# Minibinder design against an asparagus pentatricopeptide repeat protein

The target was pentatricopeptide repeat-containing protein At1g05600-like isoform X1 from Asparagus officinalis.

Target sequence: MCNRGFRPTVGLYEKKIAALCDDKRVGDAVRALETEMKGRGCVPSVRVYDLIMGGFCKEGKAMRAAEMLKRMERQVGCVAKKESFEIVVNGLLGERKFVEASEVLEKMARRRYWAGGEVYSEVVRGLCCAGRRYEAVLWLEEMASQEKVPEVSAWSSLVSLVCVDHDSVQLSSCLDSVADD

Starting binder: FDEELKFLMFRLERLLRRLERVEREAEENGDDDDDDDDEFHSDTLEVIKELFKLFREFLSFFDENSDESNREDFKPFLEEMHELYLEIPSLKQQ

Co-folded model of the target and the binder:
Amino acid sequence: MCNRGFRPTVGLYEKKIAALCDDKRVGDAVRALETEMKGRGCVPSVRVYDLIMGGFCKEGKAMRAAEMLKRMERQVGCVAKKESFEIVVNGLLGERKFVEASEVLEKMARRRYWAGGEVYSEVVRGLCCAGRRYEAVLWLEEMASQEKVPEVSAWSSLVSLVCVDHDSVQLSSCLDSVADD
Amino acid sequence: FDEELKFLMFRLERLLRRLERVEREAEENGDDDDDDDDEFHSDTLEVIKELFKLFREFLSFFDENSDESNREDFKPFLEEMHELYLEIPSLKQQ
């Protein structure tokens, strides 16, 4: 069944891109965005970008999703929504890219988009393991400013990394856990 | 160094007593009709914000002043900070 006599709409491309992402053909979805939509003067919607970013995250390519988010932010008439940032943050966390996730969270905070408490807790623990304690505490302060209470596990992790008496094995184990994907 | 650490400990102990007062007063006044629920939650959150700010100041002090010879002097502060957070009622369910 093919489309004849109809001008393609953003909704039609959204369905095509969704199908391509479901088939694990995210590269073809990006090609459809770049050559078919833009080549025909169709402005890609936030939904199109979200589908592609979700597709990349499902393929374990969260850094590619983060790049797509940057492309969306540069596009006139396309304003990334809270869901757009959440897709990328969750993908980065799933791949244990904690520093990169914190950078996306910073963009969210500037737009007053607040992630769930469990997302911040995971970033705090990841930043602690990466040796970025001051950034981790700043995120705890940000959570409190949003009337969200950090999980005890995030707080305990941060305090215990300071309290460790030269136990480099615990810090190394934390880093190994991040690398032991 | 001793004076600054004692001062940090003193601030933390006052913060603990503040948390206890805020929670006790909220239990006594929780049925007030003038939207005290937001102020009650806000008062507890202000204690939490101050705790995290105090911890950040401690980390700066710790990084500048700690070594192998004095690290044990910082443990009481860290233990009290950890315990203060655990005593917050909303977190005891976690």

All structures and binding effects here were computed rather than measured.

## Round 1: L51Y+F62E+Y85F+L86Q

After L51Y+F62E+Y85F+L86Q, the binder was predicted to bind more loosely, so the starting design remained the template. Tyr51 kept leucine's contact with target Trp155, while Glu62 traded target Val162 for a salt bridge to Arg133 and a hydrogen bond to His166. Phe85, lacking a hydroxyl, lost the hydrogen bond to the target's Pro150 backbone, and Gln86 left target Val152. These losses may have outweighed the gains.

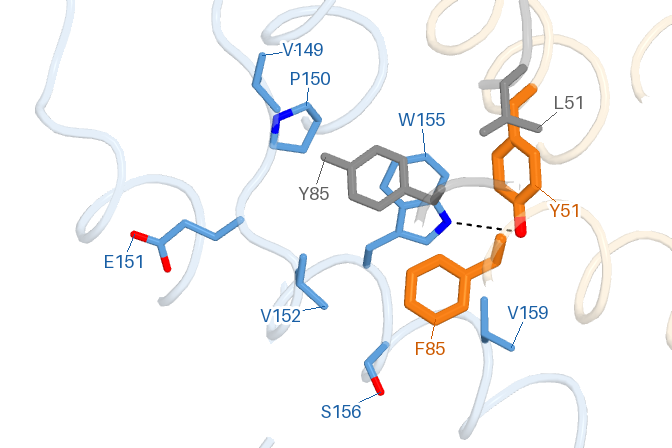
Y85F and L51Y near target Pro150, Val152 and Trp155, with old side chains gray, new ones orange and target residues blue. Only one of the repeated predictions is pictured each time, with dashes for its possible hydrogen bonds; some don't hold up in repeat predictions, and the text doesn't count them.

## Round 2: L45Y+F55W+L59F

The L45Y+F55W+L59F variant was predicted to bind far less strongly, and no reliable complex emerged. In the template, Phe55 lay against target Val137, Trp155, Leu158 and Val159, Leu59 against Arg133, Tyr134 and Val162, and Leu45 against Glu147. Larger rings may have overfilled these sites.

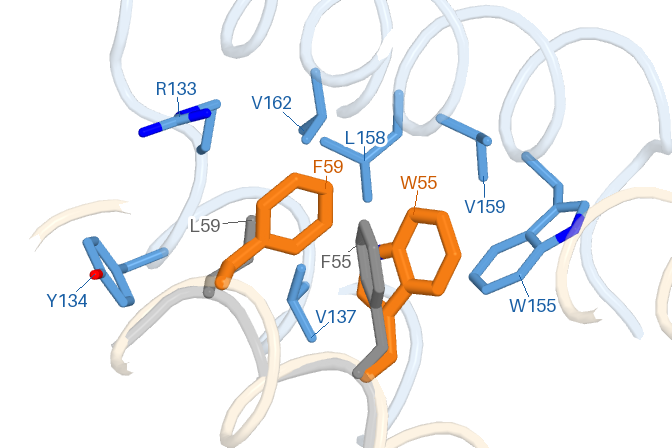
L59F and F55W, overlaid on the template's pose, near target Tyr134, Val137 and Trp155.

## Round 3: L45Q+D63Q+L78A+H82Q

Summary for L45Q+D63Q+L78A+H82Q: a large predicted setback, with no dependable binding mode. Neutral glutamine could not reproduce Asp63's salt bridge to target Arg133, and alanine offered little to replace Leu78 against target Val159, Val162 and Cys163. His82, hydrogen-bonded to target Ser156, and Leu45 changed too, so no single cause could be identified.

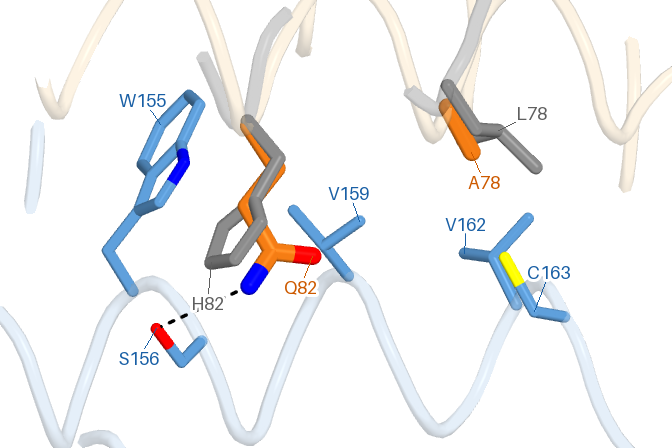
H82Q and L78A near target Ser156, Val159 and Cys163.

## Round 4: F52P+F55I+L91P

Swapping in F52P+F55I+L91P gave a much weaker predicted binder that could not be placed with confidence. Phe52 had spanned target Leu140, Glu141, Ala144, Pro150 and Trp155, with Phe55 alongside, while Leu91 had touched target Val149 and Val152. Both prolines fell within binder helices and plausibly disrupted their backbone hydrogen bonding.

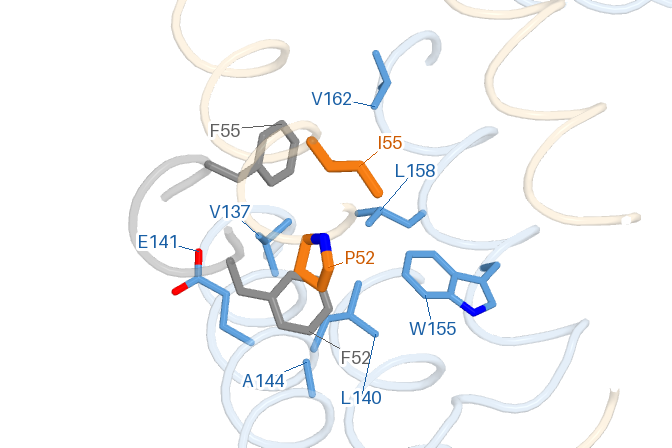
F52P and F55I near target Leu140, Ala144 and Trp155.

## Round 5: H82N+Y85W

After H82N+Y85W, modelled binding was looser. Asn82 hydrogen-bonded to target Trp155 but gave up histidine's contacts with Ser156 and Val159. Trp85 reached target Val149 but lost Val152 and the bond to the Pro150 backbone. As in round 1, tyrosine's hydroxyl may have been missed.

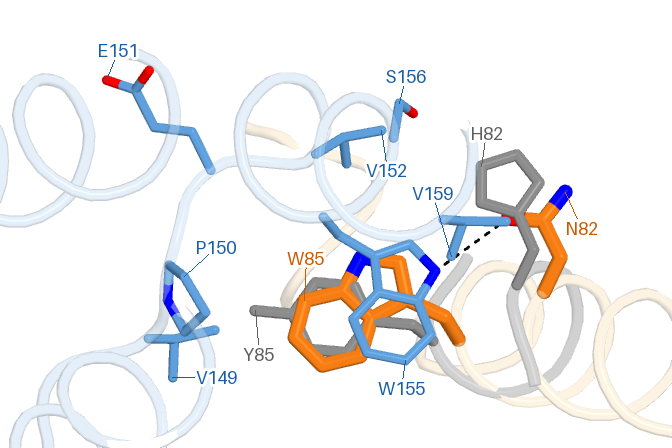
Y85W and H82N near target Pro150, Trp155 and Ser156.

## Round 6: F52I+L78A+H82D

The F52I+L78A+H82D variant was expected to bind less strongly. Ile52 retained only target Leu140 and Glu141, and Ala78 merely grazed target Val159 and Cys163. Asp82 preserved histidine's contacts, including the hydrogen bond to target Ser156. Shrinking two hydrophobic side chains together may have left gaps.

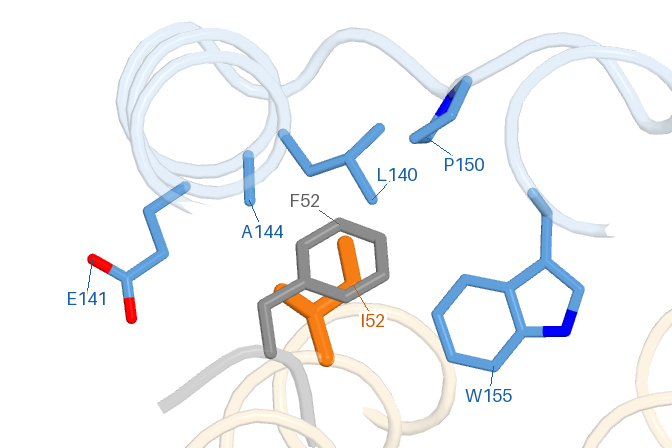
F52I near target Leu140, Glu141 and Trp155.

## Round 7: D35E+K53R+H82D

Summary for D35E+K53R+H82D: a predicted setback. Position 35 stayed off the interface, and position 53 still only brushed target Glu141. Asp82 kept target Val159 but moved its hydrogen bond from Ser156 to Trp155. With the other mutations conservative and peripheral, a negative charge beside this hydrophobic patch was the likeliest cause.

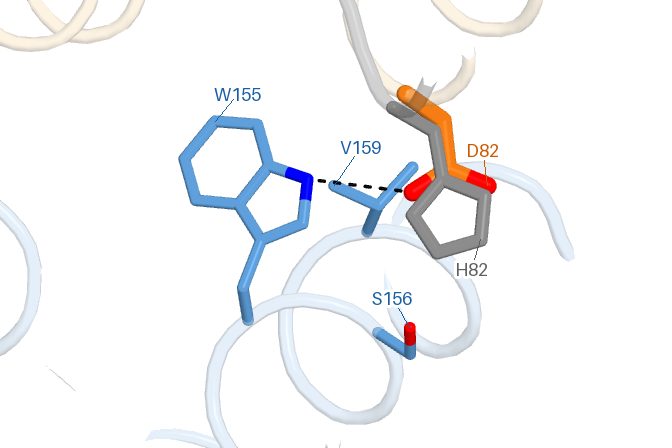
H82D near target Trp155, Ser156 and Val159.

## Round 8: F52A+L91M+Q94W

With F52A+L91M+Q94W swapped in, predicted binding fell sharply and the binder's position became uncertain. Alanine probably left a cavity where Phe52 had sat between target Leu140 and Trp155. The effects of replacing Leu91 and the marginal Gln94, both near target Val152, could not be separated from this.

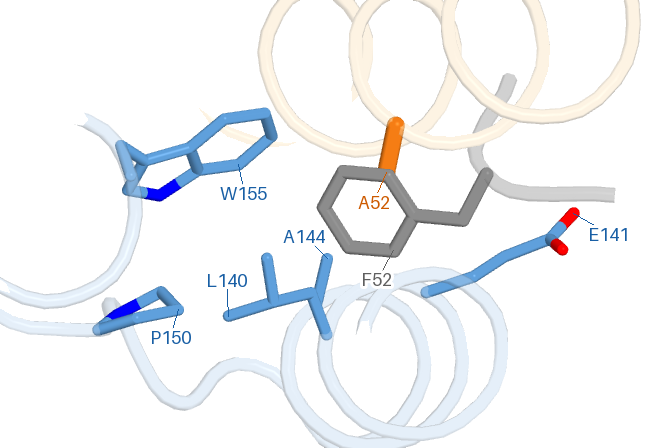
F52A near target Leu140, Pro150 and Trp155.

## Round 9: F55Y+L59A+E68I+E72L

After F55Y+L59A+E68I+E72L, the binder was expected to bind far more loosely, and no convincing complex formed. Tyr55 may have pushed a hydroxyl into the hydrophobic surface around target Leu158, while Ala59 was probably too short to cover target Tyr134 and Val162. Glu68 had touched only target His166, and Glu72 had no lasting contact.

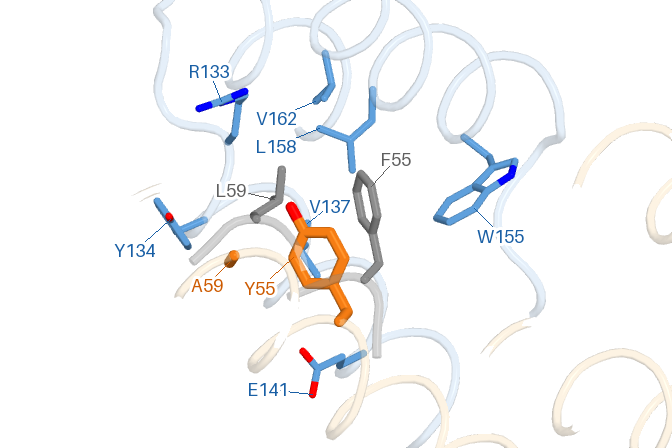
F55Y and L59A, overlaid on the template's pose, near target Tyr134, Leu158 and Val162.

## Round 10: F52I+F62Q

The F52I+F62Q variant was predicted to bind more strongly and became the template. Ile52 covered less than phenylalanine but held target Leu140, Glu141 and Trp155. Gln62 exchanged target Val162 for hydrogen bonds to Arg133 and His166, and binder Arg56 and Leu59 gained target Val137. Neither mutation was isolated, but isoleucine evidently could serve at position 52 when Leu78 and His82 were intact.

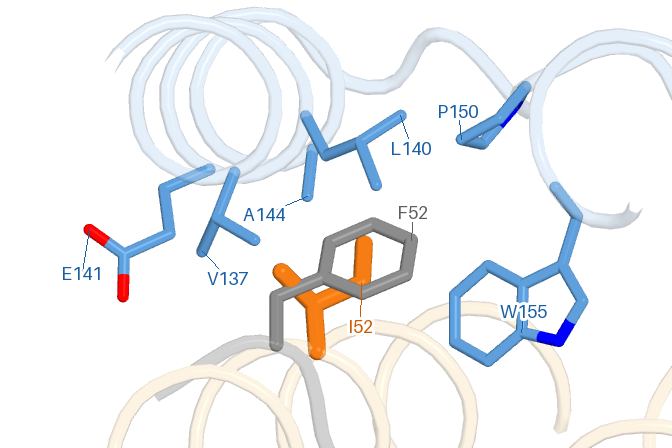
F52I near target Val137, Leu140, Glu141 and Trp155.

## Round 11: L45F+R56Q+R71L

Summary for L45F+R56Q+R71L: a large predicted setback. Phe45 extended beyond target Glu147 to Lys148 and Val149. However, Gln56 reduced the salt bridge with target Glu141 to a hydrogen bond, and Leu71 lost arginine's bond to the target's His166 backbone. Added surface contact apparently could not replace these polar interactions.

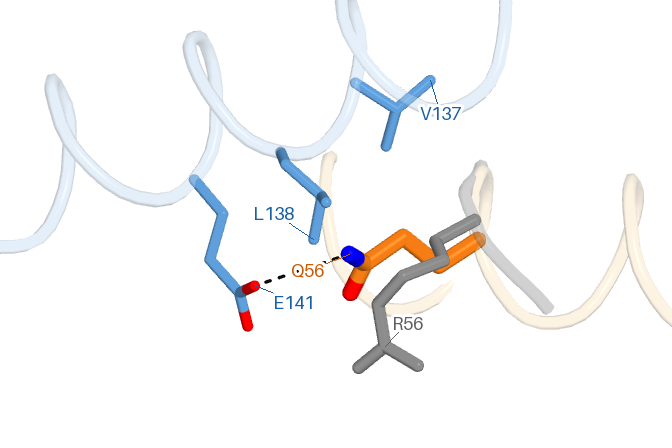
R56Q near target Val137, Leu138 and Glu141.

## Round 12: L45R+H82D

Swapping in L45R+H82D produced a far weaker predicted binder with no trustworthy placement. Leu45 had rested against target Glu147, a reasonable neighbor for arginine. Suspicion therefore fell more on Asp82, which displaced histidine from target Ser156 and Val159.

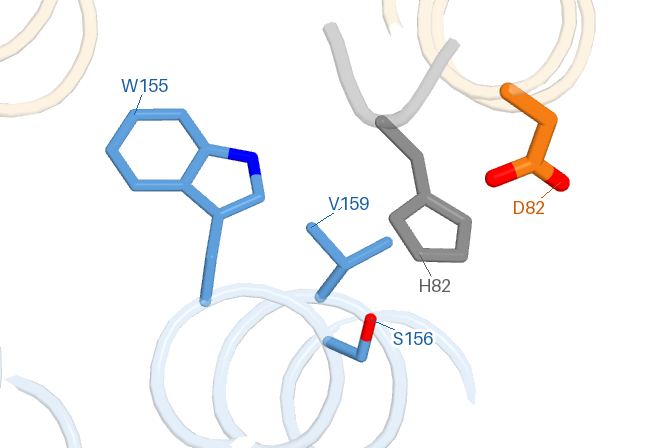
H82D, overlaid on the template's pose, near target Trp155, Ser156 and Val159.

## Round 13: F55L+L59M+Q62V+F74Y

After F55L+L59M+Q62V+F74Y, predicted binding was tighter, and this variant became the template. Leu55 kept target Trp155 and Leu158 but released Val159 and Val162, while Met59 added target Leu158 to leucine's contacts. Val62 gave up glutamine's hydrogen bonds and met target Cys163, as did binder Phe58 and Arg71. Tyr74 left target His166 and only skimmed Cys163. Flexible aliphatic side chains may have fitted this surface better, though the gain belonged to the set.

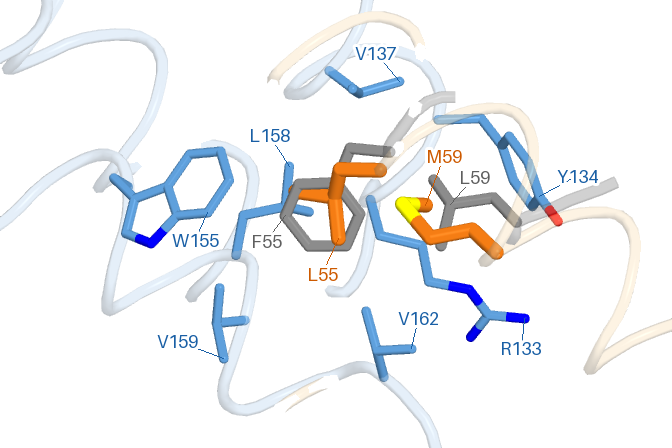
L59M and F55L near target Tyr134, Trp155, Leu158 and Val162.

## Round 14: F1G+L45R+S60I

The F1G+L45R+S60I variant was expected to bind more strongly and was carried forward as the template. Position 1 stayed clear of the target. Arg45 lay against target Glu147 as leucine had, perhaps adding charge attraction, although no salt bridge between them appeared. Ile60 replaced a backbone hydrogen bond to target Tyr134 with nonpolar contact, which may have suited that aromatic residue.

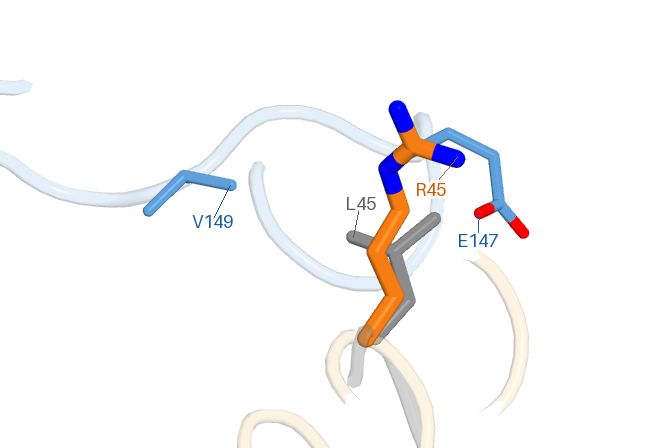
L45R near target Glu147 and Val149.

## Round 15: D43R+H82D

Summary for D43R+H82D: a large predicted setback. Neither aspartate nor arginine at position 43 made lasting contact with the target. His82 by now hydrogen-bonded to target Trp155, whereas Asp82 held nothing steadily. Binder Phe58 and Val62 also lost target Cys163, and Met59 lost Val137, suggesting a wider loosening.

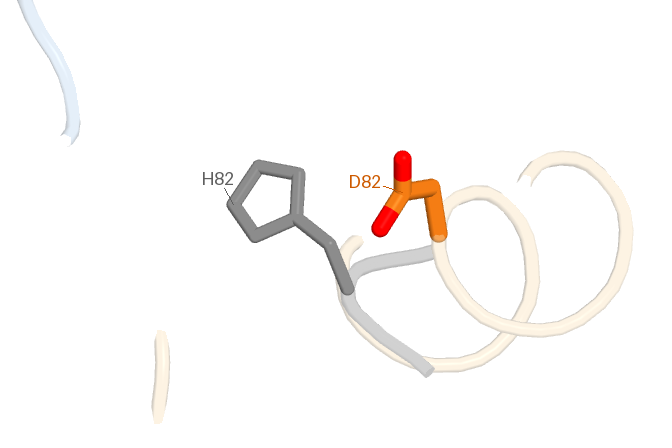
H82D, with the template binder overlaid on the variant's pose.

## Round 16: S66F+L78A+P89V

With S66F+L78A+P89V swapped in, the binder ended up weaker in the predictions. Phe66 and Val89 made new contacts with target His166 and Val152, respectively. Ala78 lost target Val162 and scarcely reached Val159 and Cys163, as in round 6. Gains at the edges apparently did not make up for the missing leucine.

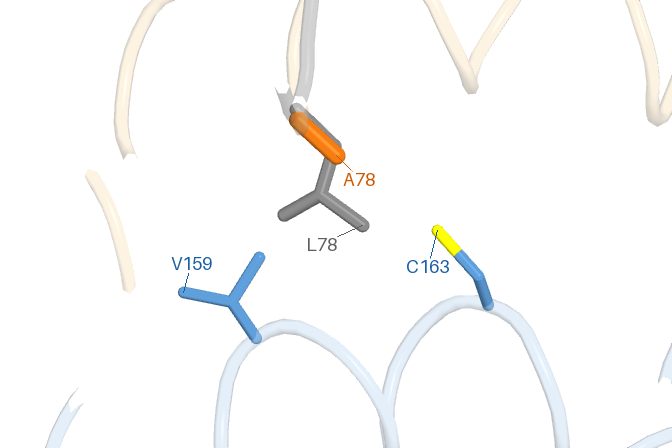
L78A, with the template binder overlaid on the variant's pose, near target Val159 and Cys163.

## Round 17: S66F+H82D

After S66F+H82D, modelled binding was far looser, with no reliable arrangement of the two proteins. Ser66 had made no stable contact, while His82 had bonded to target Trp155. Aspartate was again the likelier cause, as every variant carrying it had fared worse, though it was never tested alone.

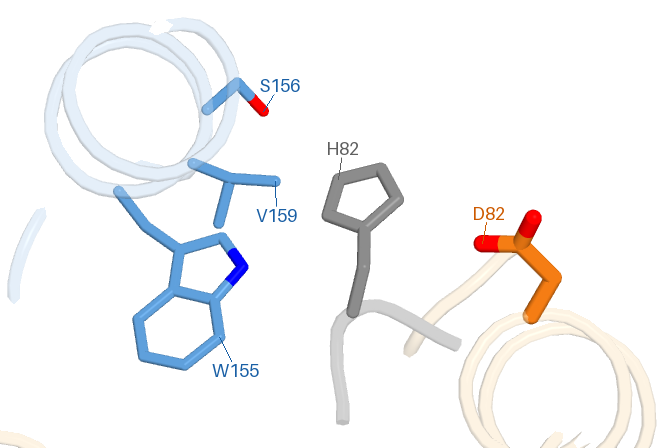
H82D, overlaid on the template's pose, near target Trp155, Ser156 and Val159.

## The final design

The best design came from round 14 and combined F1G+L45R+F52I+F55L+L59M+S60I+F62V+F74Y relative to the start. It was predicted to bind far better than the starting design, with a confidently modelled interface.

Final binder: GDEELKFLMFRLERLLRRLERVEREAEENGDDDDDDDDEFHSDTREVIKELIKLLREFMIFVDENSDESNREDYKPFLEEMHELYLEIPSLKQQ

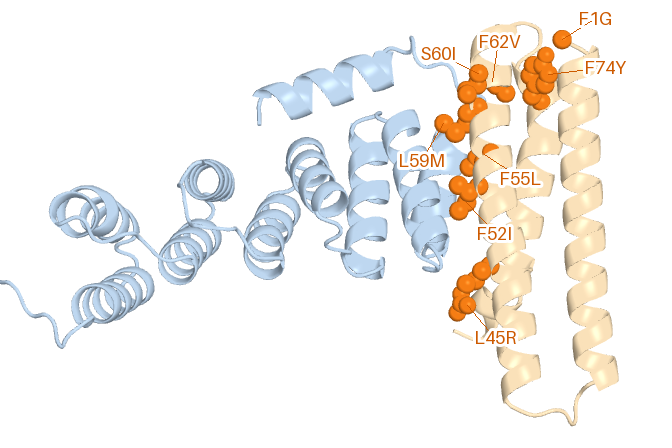
The final complex, with the target pale blue, the binder pale orange and side chains differing from the start shown as orange spheres.

## What the predictions favored

The predictions favored medium-sized hydrophobic side chains on the binder's second helix. Ile52, Leu55 and Met59 covered the target surface formed by Tyr134, Val137, Leu140, Trp155, Leu158 and Val162, with Ile60 against target Tyr134 and Val62 against Cys163. On the third helix, binder Leu78 covered target Val159, Val162 and Cys163.

Polar partners bordered this core. Binder Arg56, Asp63 and Lys49 formed salt bridges with target Glu141, Arg133 and Glu147, respectively. Binder His82 hydrogen-bonded to target Trp155, and Tyr85 to the target's Pro150 backbone.

The predictions argued against alanine at binder positions 52, 59 and 78, proline within helices, larger rings at 55 and 59, removing the charges at 56 and 63, and replacing Tyr85 or His82, especially with aspartate at 82. Because mutations always came in combination, each of these preferences remained an inference.